Scientist: The target is the cell shape determination protein CcmA from Desulfuribacillus, with this sequence: MFKKAAQRVDKVDTVVGPGTEFEGSIKATGIVRIDGKLKGSIETTGDIIIGDQGEVTADVDASNITIAGKIRGNISVKDKTTILQKGVVEGDIDTKSIVIEEGATFKGKCVMGEERKHSSNNQNNQNNKGGKSKAS

The starting minibinder is: SKFYKVELDGGARIEFEFPNDAKNREEAERLAREAREEHLDFARRLMENQVREQGDTPEARRREQRRLRRMERQIERNYERELREIRRKYQ

Structure prediction before any mutation:
């Protein structure tokens, strides 16, 4: 073969390029990179990378996410969320840990750590504090 | 909902939410207090993550503690402002 055949270290399964507007759902098992516009949802067992030209309006589920562009929606990440310089996130984040670099913007709620991921209902947070035995 | 800004070094910014759909003043104040606690907890956890990402050195810890204190002051000011608005709204 030719000598230094390029070493393919690219494991990106899906790329939405800068000129692409995609509406729909992506389900993958590797790295999903968004450099264009996406509306809908992204689910991968791997990682999501939103490039600096990426504009995503979606609910996303991944192991890690790195955000250099814009994302709006609910972000569910099993491990680490990183918002890079100029990254803009609007929405709720559920992640094990988060890094917000200088210049990044985050607007919303973030639950970090080992808290329960399904917190949409009164999970016992409320005890009976009382006061009324019935609503009226 | 209502969002208040907290600025970090280098122009990073977090906007924290206070709910605004309570039915009476007592509920509004309680929700604001719970939100304040969530904002402070998040800021503290963020500091821990930042220290760990920098290798958990004494210098990183000192730097991030200063940043945390600045965030905490802003979170407290935002909370005080929200309380004043709640009390004005539900007189």
């Amino acid at each position: 073969m030719f000598k230094k055949a390029a070493q393919r270290v690219d494991k990106v399964d899906t790329v939405v390029g800068p000129g692409t507007e995609f509406e729909g759902s992506i389900k993958a098992t590797g790295i999903v990179r968004i450099d264009g516009k996406l509306k809908g949802s992204i689910e991968t067992t791997g990682d999501i990378i939103i490039g600096d030209q990426g504009e995503v309006t979606a609910d996303v589920d991944a192991s890690n996410i790195t955000i250099a562009g814009k994302i709006r929606g609910n972000i569910s990440v099993k491990d680490k969320t990183t918002i890079l310089q100029k990254g803009v996130v609007e929405g709720d984040i559920d992640t094990k840990s988060i890094v917000i670099e200088e210049g990044a913007t985050f607007k919303g709620k973030c639950v970090m750590g080992e808290e329960r991921k399904h917190s949409s209902n009164n999970q016992n947070n409320q005890n009976n504090k009382g006061g009324k035995s019935k609503a009226s | 909902s209502k969002f208040y800004k907290v600025e970090l070094d280098g122009g990073a910014r977090i906007e924290f939410e206070f709910p605004n759909d309570a039915k009476n003043r007592e509920e509004a104040e309680r929700l604001a207090r719970e939100a304040r606690e969530e904002h402070l907890d998040f800021a503290r956890r963020l500091m821990e993550n930042q220290v760990r990402e920098q290798g958990d050195t004494p210098e990183a810890r000192r730097r991030e503690q200063r940043r945390l204190r600045r965030m905490e002051r802003q979170i407290e000011r935002n909370y005080e402002r929200e309380l004043r608005e709640i009390r004005r709204k539900y007189q």

Colleague: The structures and the effects of each mutation are all computed predictions, not measurements.

Scientist: Round one is L46→I, in the binder's first helix. What happens?

Colleague: The variant is expected to be a weaker binder. L46 only grazes the target's I98, I100 and M112, yet with isoleucine there is no reliable placement on the target. Branching close to the backbone may suit this helical site poorly. L46 stays.

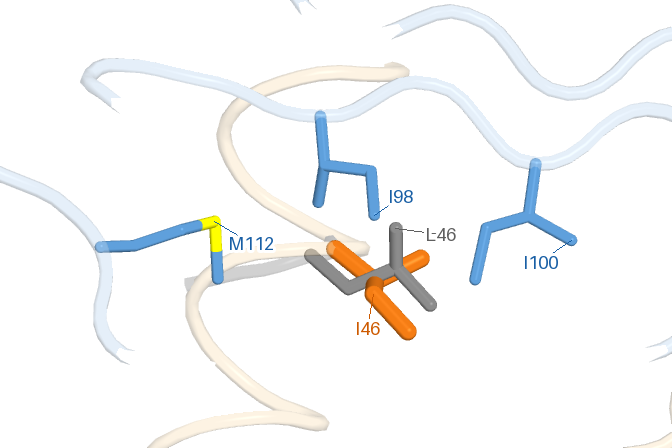
L46→I overlaid on the earlier pose by the target's I98, I100 and M112, with the old side chain gray, the new one orange and target residues blue. The close-ups each come from a single predicted structure, whose polar contacts are dashed; the description keeps to bonds found in a majority of the models.

Scientist: What about R81→E, in the second helix?

Colleague: Predicted binding is about the same. The pose shifts, but neither side chain makes steady contact with the target, which may be why reversing the charge matters little. It isn't kept.

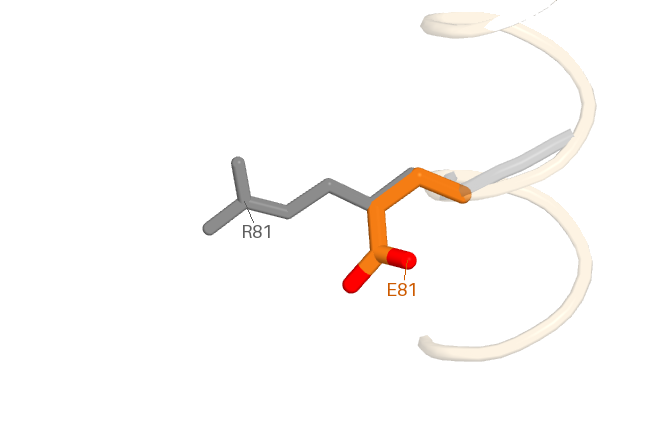
R81→E, with the old binder overlaid on the new pose and no target residue close enough to draw.

Scientist: And I14→V, in the second strand?

Colleague: Again, no real change is expected. Isoleucine rests against the target's I100, whereas the shorter valine meets its F106. One hydrophobic contact seems to substitute for another, and I14 remains.

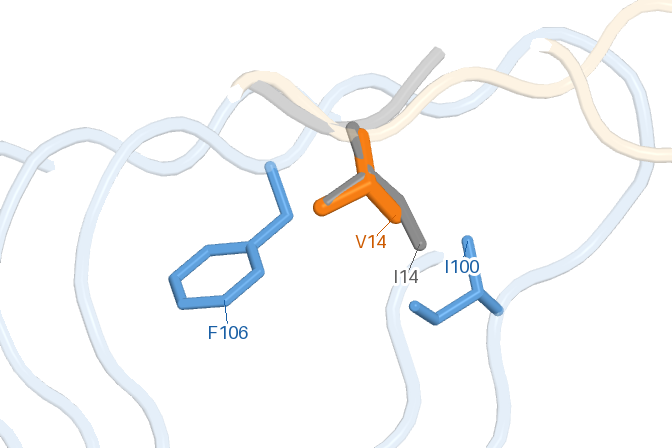
I14→V beside the target's I100 and F106.

Scientist: Next is N49→D, in the first helix.

Colleague: That is expected to be a much stronger binder, and it becomes the best design so far. Both residues lie against the target's S97 and hydrogen-bond to the backbone of its I98, so the contacts alone don't explain the gain. Aspartate is nearly the same shape but charged, and might accept a backbone hydrogen bond more strongly.

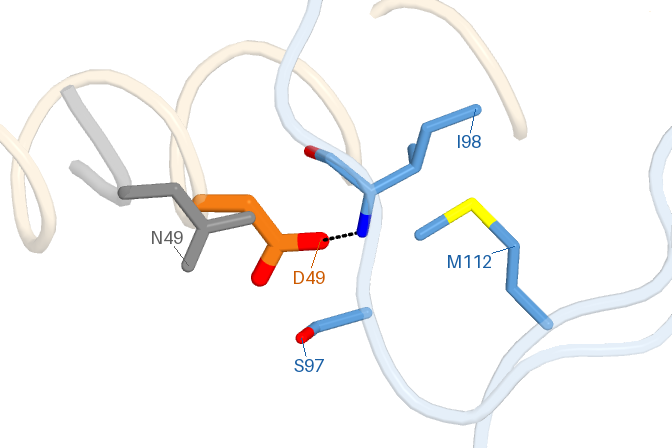
N49→D with the target's S97, I98 and M112.

Scientist: With D49 in place, what does Q50→I do next door?

Colleague: A far weaker binder is expected, so Q50 stays. Glutamine both packs against the target's V99 and hydrogen-bonds to the backbone of its I100, while the variant has no dependable pose. Isoleucine's side chain cannot form that bond, which plausibly leaves a polar group on the target's strand without a partner.

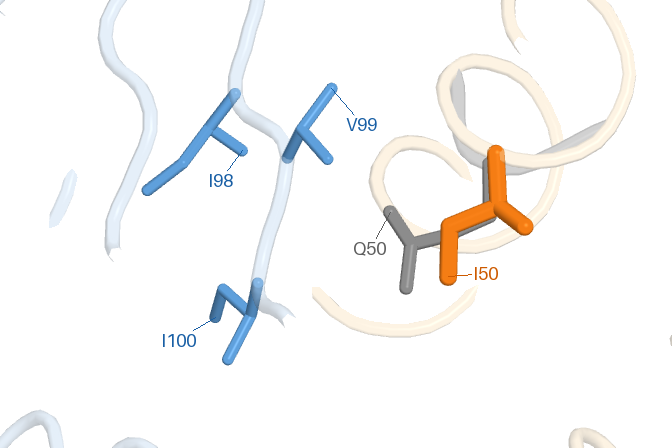
Q50→I overlaid on the earlier pose, near the target's I98, V99 and I100.

Scientist: How does A12→P fare, in the second strand?

Colleague: It is expected to bind more strongly and is carried forward. Alanine touches the target's E102, whereas proline settles against its hydrophobic I100. The backbone hydrogen bond to the target's G103 passes from the binder's G10 to G11, and the binder's R67 gains a salt bridge with E102. Proline's ring may supply nonpolar packing while restraining the start of the strand.

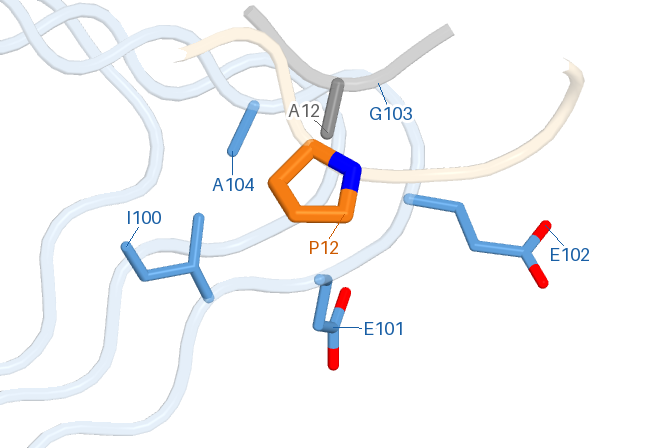
A12→P beside the target's I100, E101, E102, G103 and A104.

Scientist: What about F3→V + E38→T + L46→M together?

Colleague: They are expected to make a much weaker binder and are dropped. In the first strand, valine loses F3's packing against the target's K107. In the first helix, threonine loses E38's faint contact with the target's K109, while methionine keeps L46's contacts with I98 and I100. The pose moves, and the binder's E15 gains a salt bridge with K107 but loses its backbone bond to G108. No single mutation can be blamed.

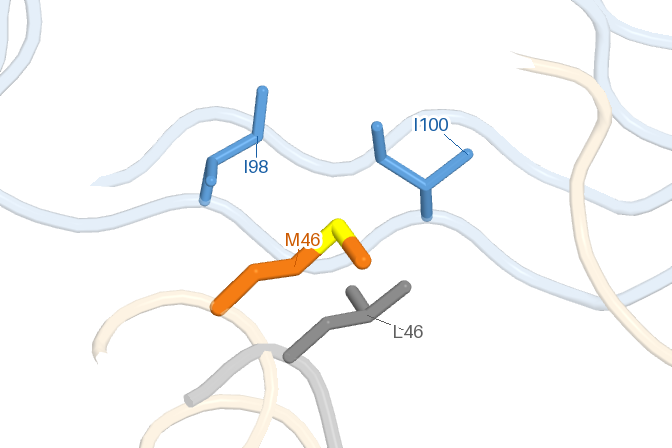
L46→M against the target's I98 and I100.

Scientist: Does R81→E behave differently now that D49 and P12 are present?

Colleague: No, expected binding hardly moves, and R81 stays. The position still has no steady target contact. The binder's G11 and R67 lose their links to the target's G103 and E102, suggesting that those links are dispensable.

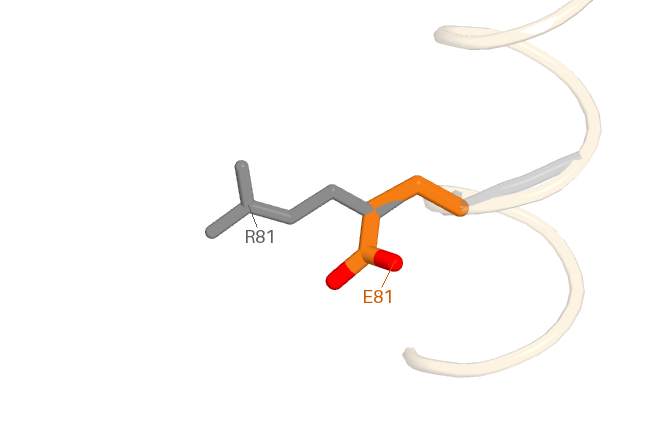
R81→E, with the old binder superimposed on the new pose and no target residue within drawing range.

Scientist: And Y4→K, in the first strand?

Colleague: The prediction is a far weaker binder, so it is set aside. Neither residue holds a contact with the target. The binder's E17 comes near the target's like-charged D92, and G11 loses its bond to G103. That bond also vanishes harmlessly in the previous round, so the contacts leave much of this drop unexplained.

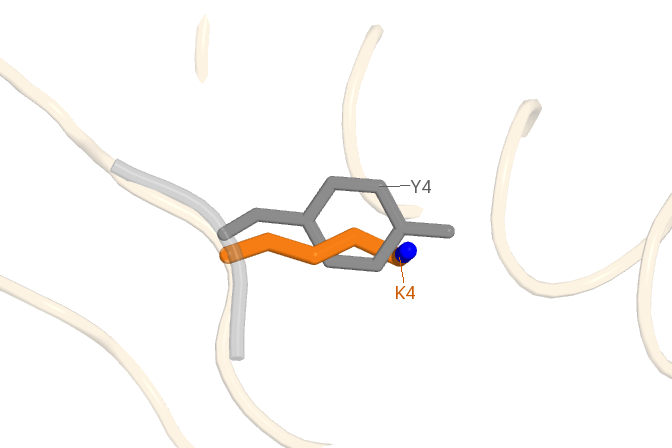
Y4→K, with no target residue near enough to show.

Scientist: What happens with Y4→K + K5→P + E53→D?

Colleague: This combination is expected to be a stronger binder, and all three join the best design so far. Binder positions 4 and 5 make no steady target contact before or after. In the first helix, the shorter D53 keeps glutamate's salt bridge with the target's K80 and its packing on V99. The binder's E38 gains a salt bridge with K109, while the G11 and R67 links disappear. Y4→K evidently depends on its context, but we can't tell which companion offsets it.

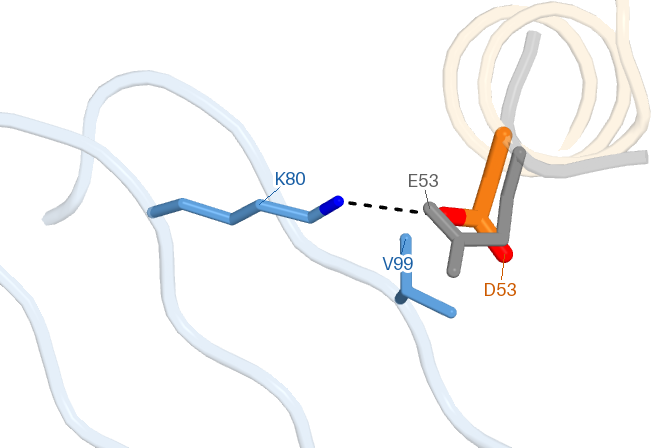
E53→D with the target's K80 and V99.

Scientist: Next comes R13→N + R67→K + R81→E.

Colleague: Stronger binding is expected, and the set is kept. In the second strand, N13 gives up arginine's packing against the target's T105 but preserves the backbone hydrogen bonds to A104 and F106. G11 regains its bond to G103. Positions 67 and 81, in the second helix, have no steady target contact either way. Shedding positive charge might suit this lysine-rich target, though R81→E alone changes little, and the credit can't be divided.

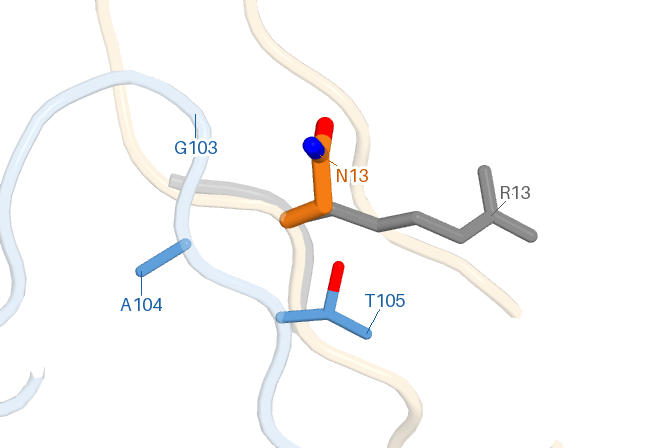
R13→N alongside the target's G103, A104 and T105.

Scientist: What does E38→W do in the first helix?

Colleague: It is expected to weaken binding greatly. Glutamate forms a salt bridge with the target's K109, and tryptophan merely leans on that lysine. A bulky neutral ring apparently cannot replace the charge pairing, so E38 stays.

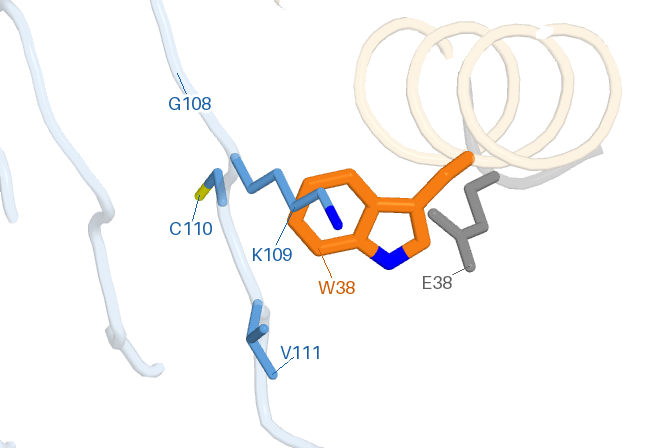
E38→W near the target's G108, K109, C110 and V111.

Scientist: How about F3→M + Q50→L + D53→R?

Colleague: That variant is expected to be a far weaker binder and isn't kept. It has no trustworthy pose, so we can only reason from the old contacts. Methionine removes the ring lying against the target's K107, leucine cannot make Q50's hydrogen bond to I100, and arginine puts a positive charge where D53 pairs with K80. Any of these could contribute.

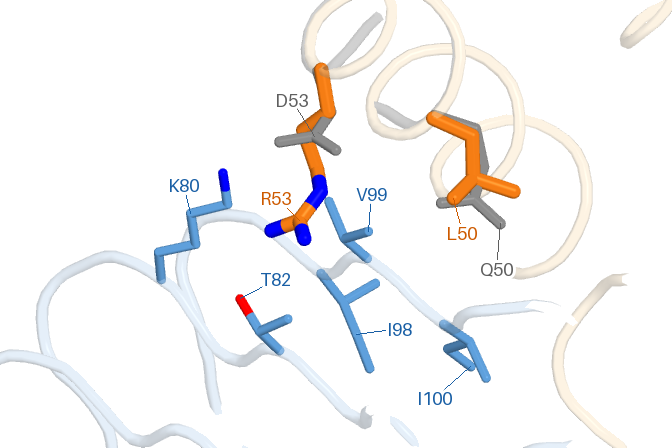
D53→R and Q50→L overlaid on the earlier pose, with the target's K80, T82, I98, V99 and I100.

Scientist: And G11→N + E15→W + F42→M?

Colleague: Expected binding falls sharply, and the best design so far stands. In the second strand, N11 only brushes the target's G103, where glycine makes a backbone bond. W15 still packs on K107 and bonds to F106, but loses the bond to G108. In the first helix, M42 keeps phenylalanine's contacts with C110 and M112 but trades I98 for F106, and the binder's L46 loses I98 too. Strand pairing and hydrophobic packing both seem disturbed, with no one culprit isolated.

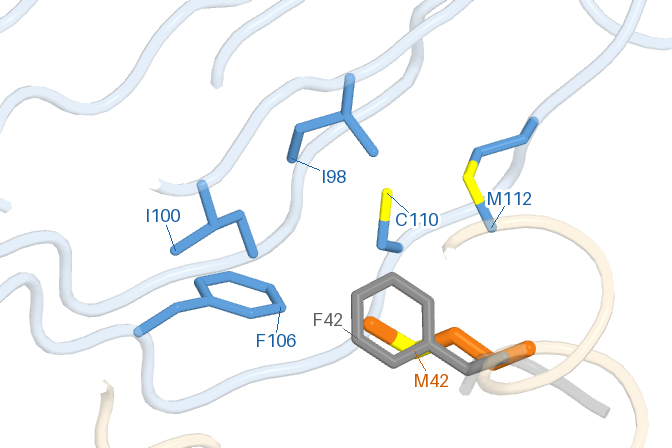
F42→M among the target's I98, I100, F106, C110 and M112.

Scientist: What about F42→S alone?

Colleague: A much weaker binder is expected, so F42 remains. Its ring covers the target's I98, C110 and M112, whereas the serine variant cannot be placed with confidence. A small polar side chain probably leaves that hydrophobic patch uncovered.

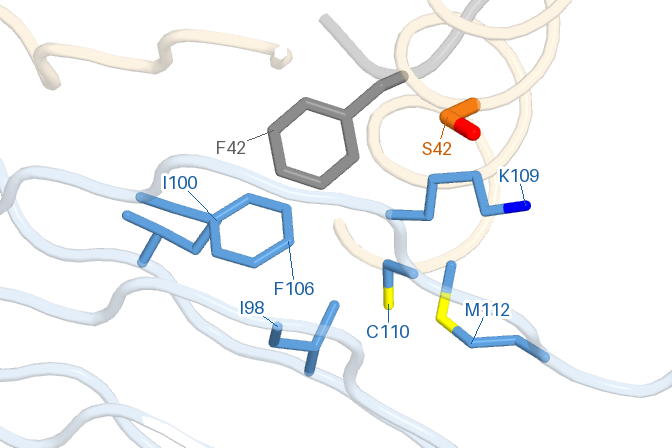
F42→S with the target's I98, I100, F106, K109, C110 and M112.

Scientist: And E15→L, in the second strand?

Colleague: It is expected to bind about as well, and E15 stays. Leucine keeps both backbone bonds, to the target's F106 and G108, and still packs against K107. Strand pairing seems to matter more here than charge.

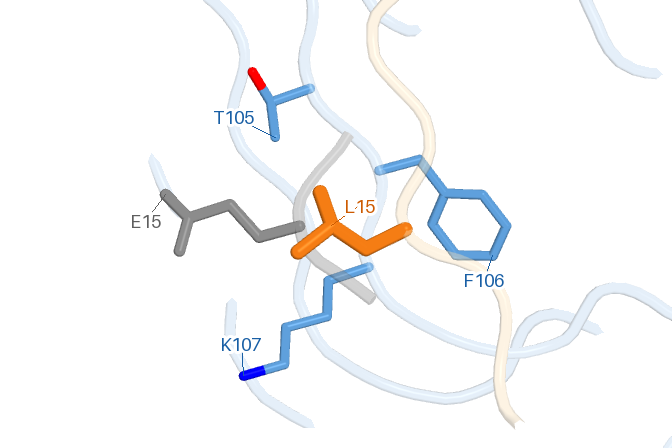
E15→L beside the target's T105, F106 and K107.

Scientist: Which design is best overall?

Colleague: The one from round eleven, carrying Y4→K + K5→P + A12→P + R13→N + N49→D + E53→D + R67→K + R81→E. It has a confidently predicted interface and is expected to be a far stronger binder than the start. Its sequence is: SKFKPVELDGGPNIEFEFPNDAKNREEAERLAREAREEHLDFARRLMEDQVRDQGDTPEARRREQRKLRRMERQIERNYEEELREIRRKYQ

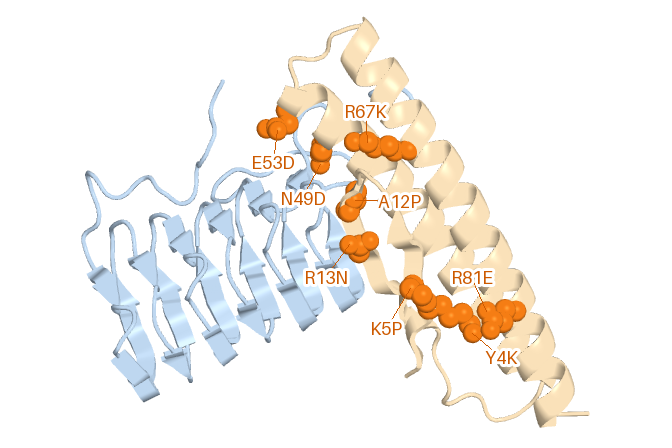
The final complex, with the target pale blue, the binder pale orange and side chains that differ from the start as orange spheres.

Scientist: So what does this target want from a binder?

Colleague: The predictions favor a strand and a helix working together. The binder's strand pairs through its backbone at positions 11, 13 and 15 with the target's G103, A104, F106 and G108. Proline at 12 packs against I100, position 14 tolerates isoleucine or valine, and 15 accepts glutamate or leucine. Nearby, F3 rests on the target's K107.

On the helix, they favor an aromatic F42 and leucine at 46 over the hydrophobic patch formed by the target's I98, I100, C110 and M112, with R45 reaching M112 and E115. Aspartate at 49 and glutamine at 50 hydrogen-bond to the backbone of I98 and I100, and acidic residues at 38 and 53 pair with the target's K109 and K80.

They argue against a small polar residue at 42, isoleucine at 46 or 50, tryptophan at 38, and Y4→K on its own. Positive charge at 53 also looks risky, although it appears only alongside other mutations.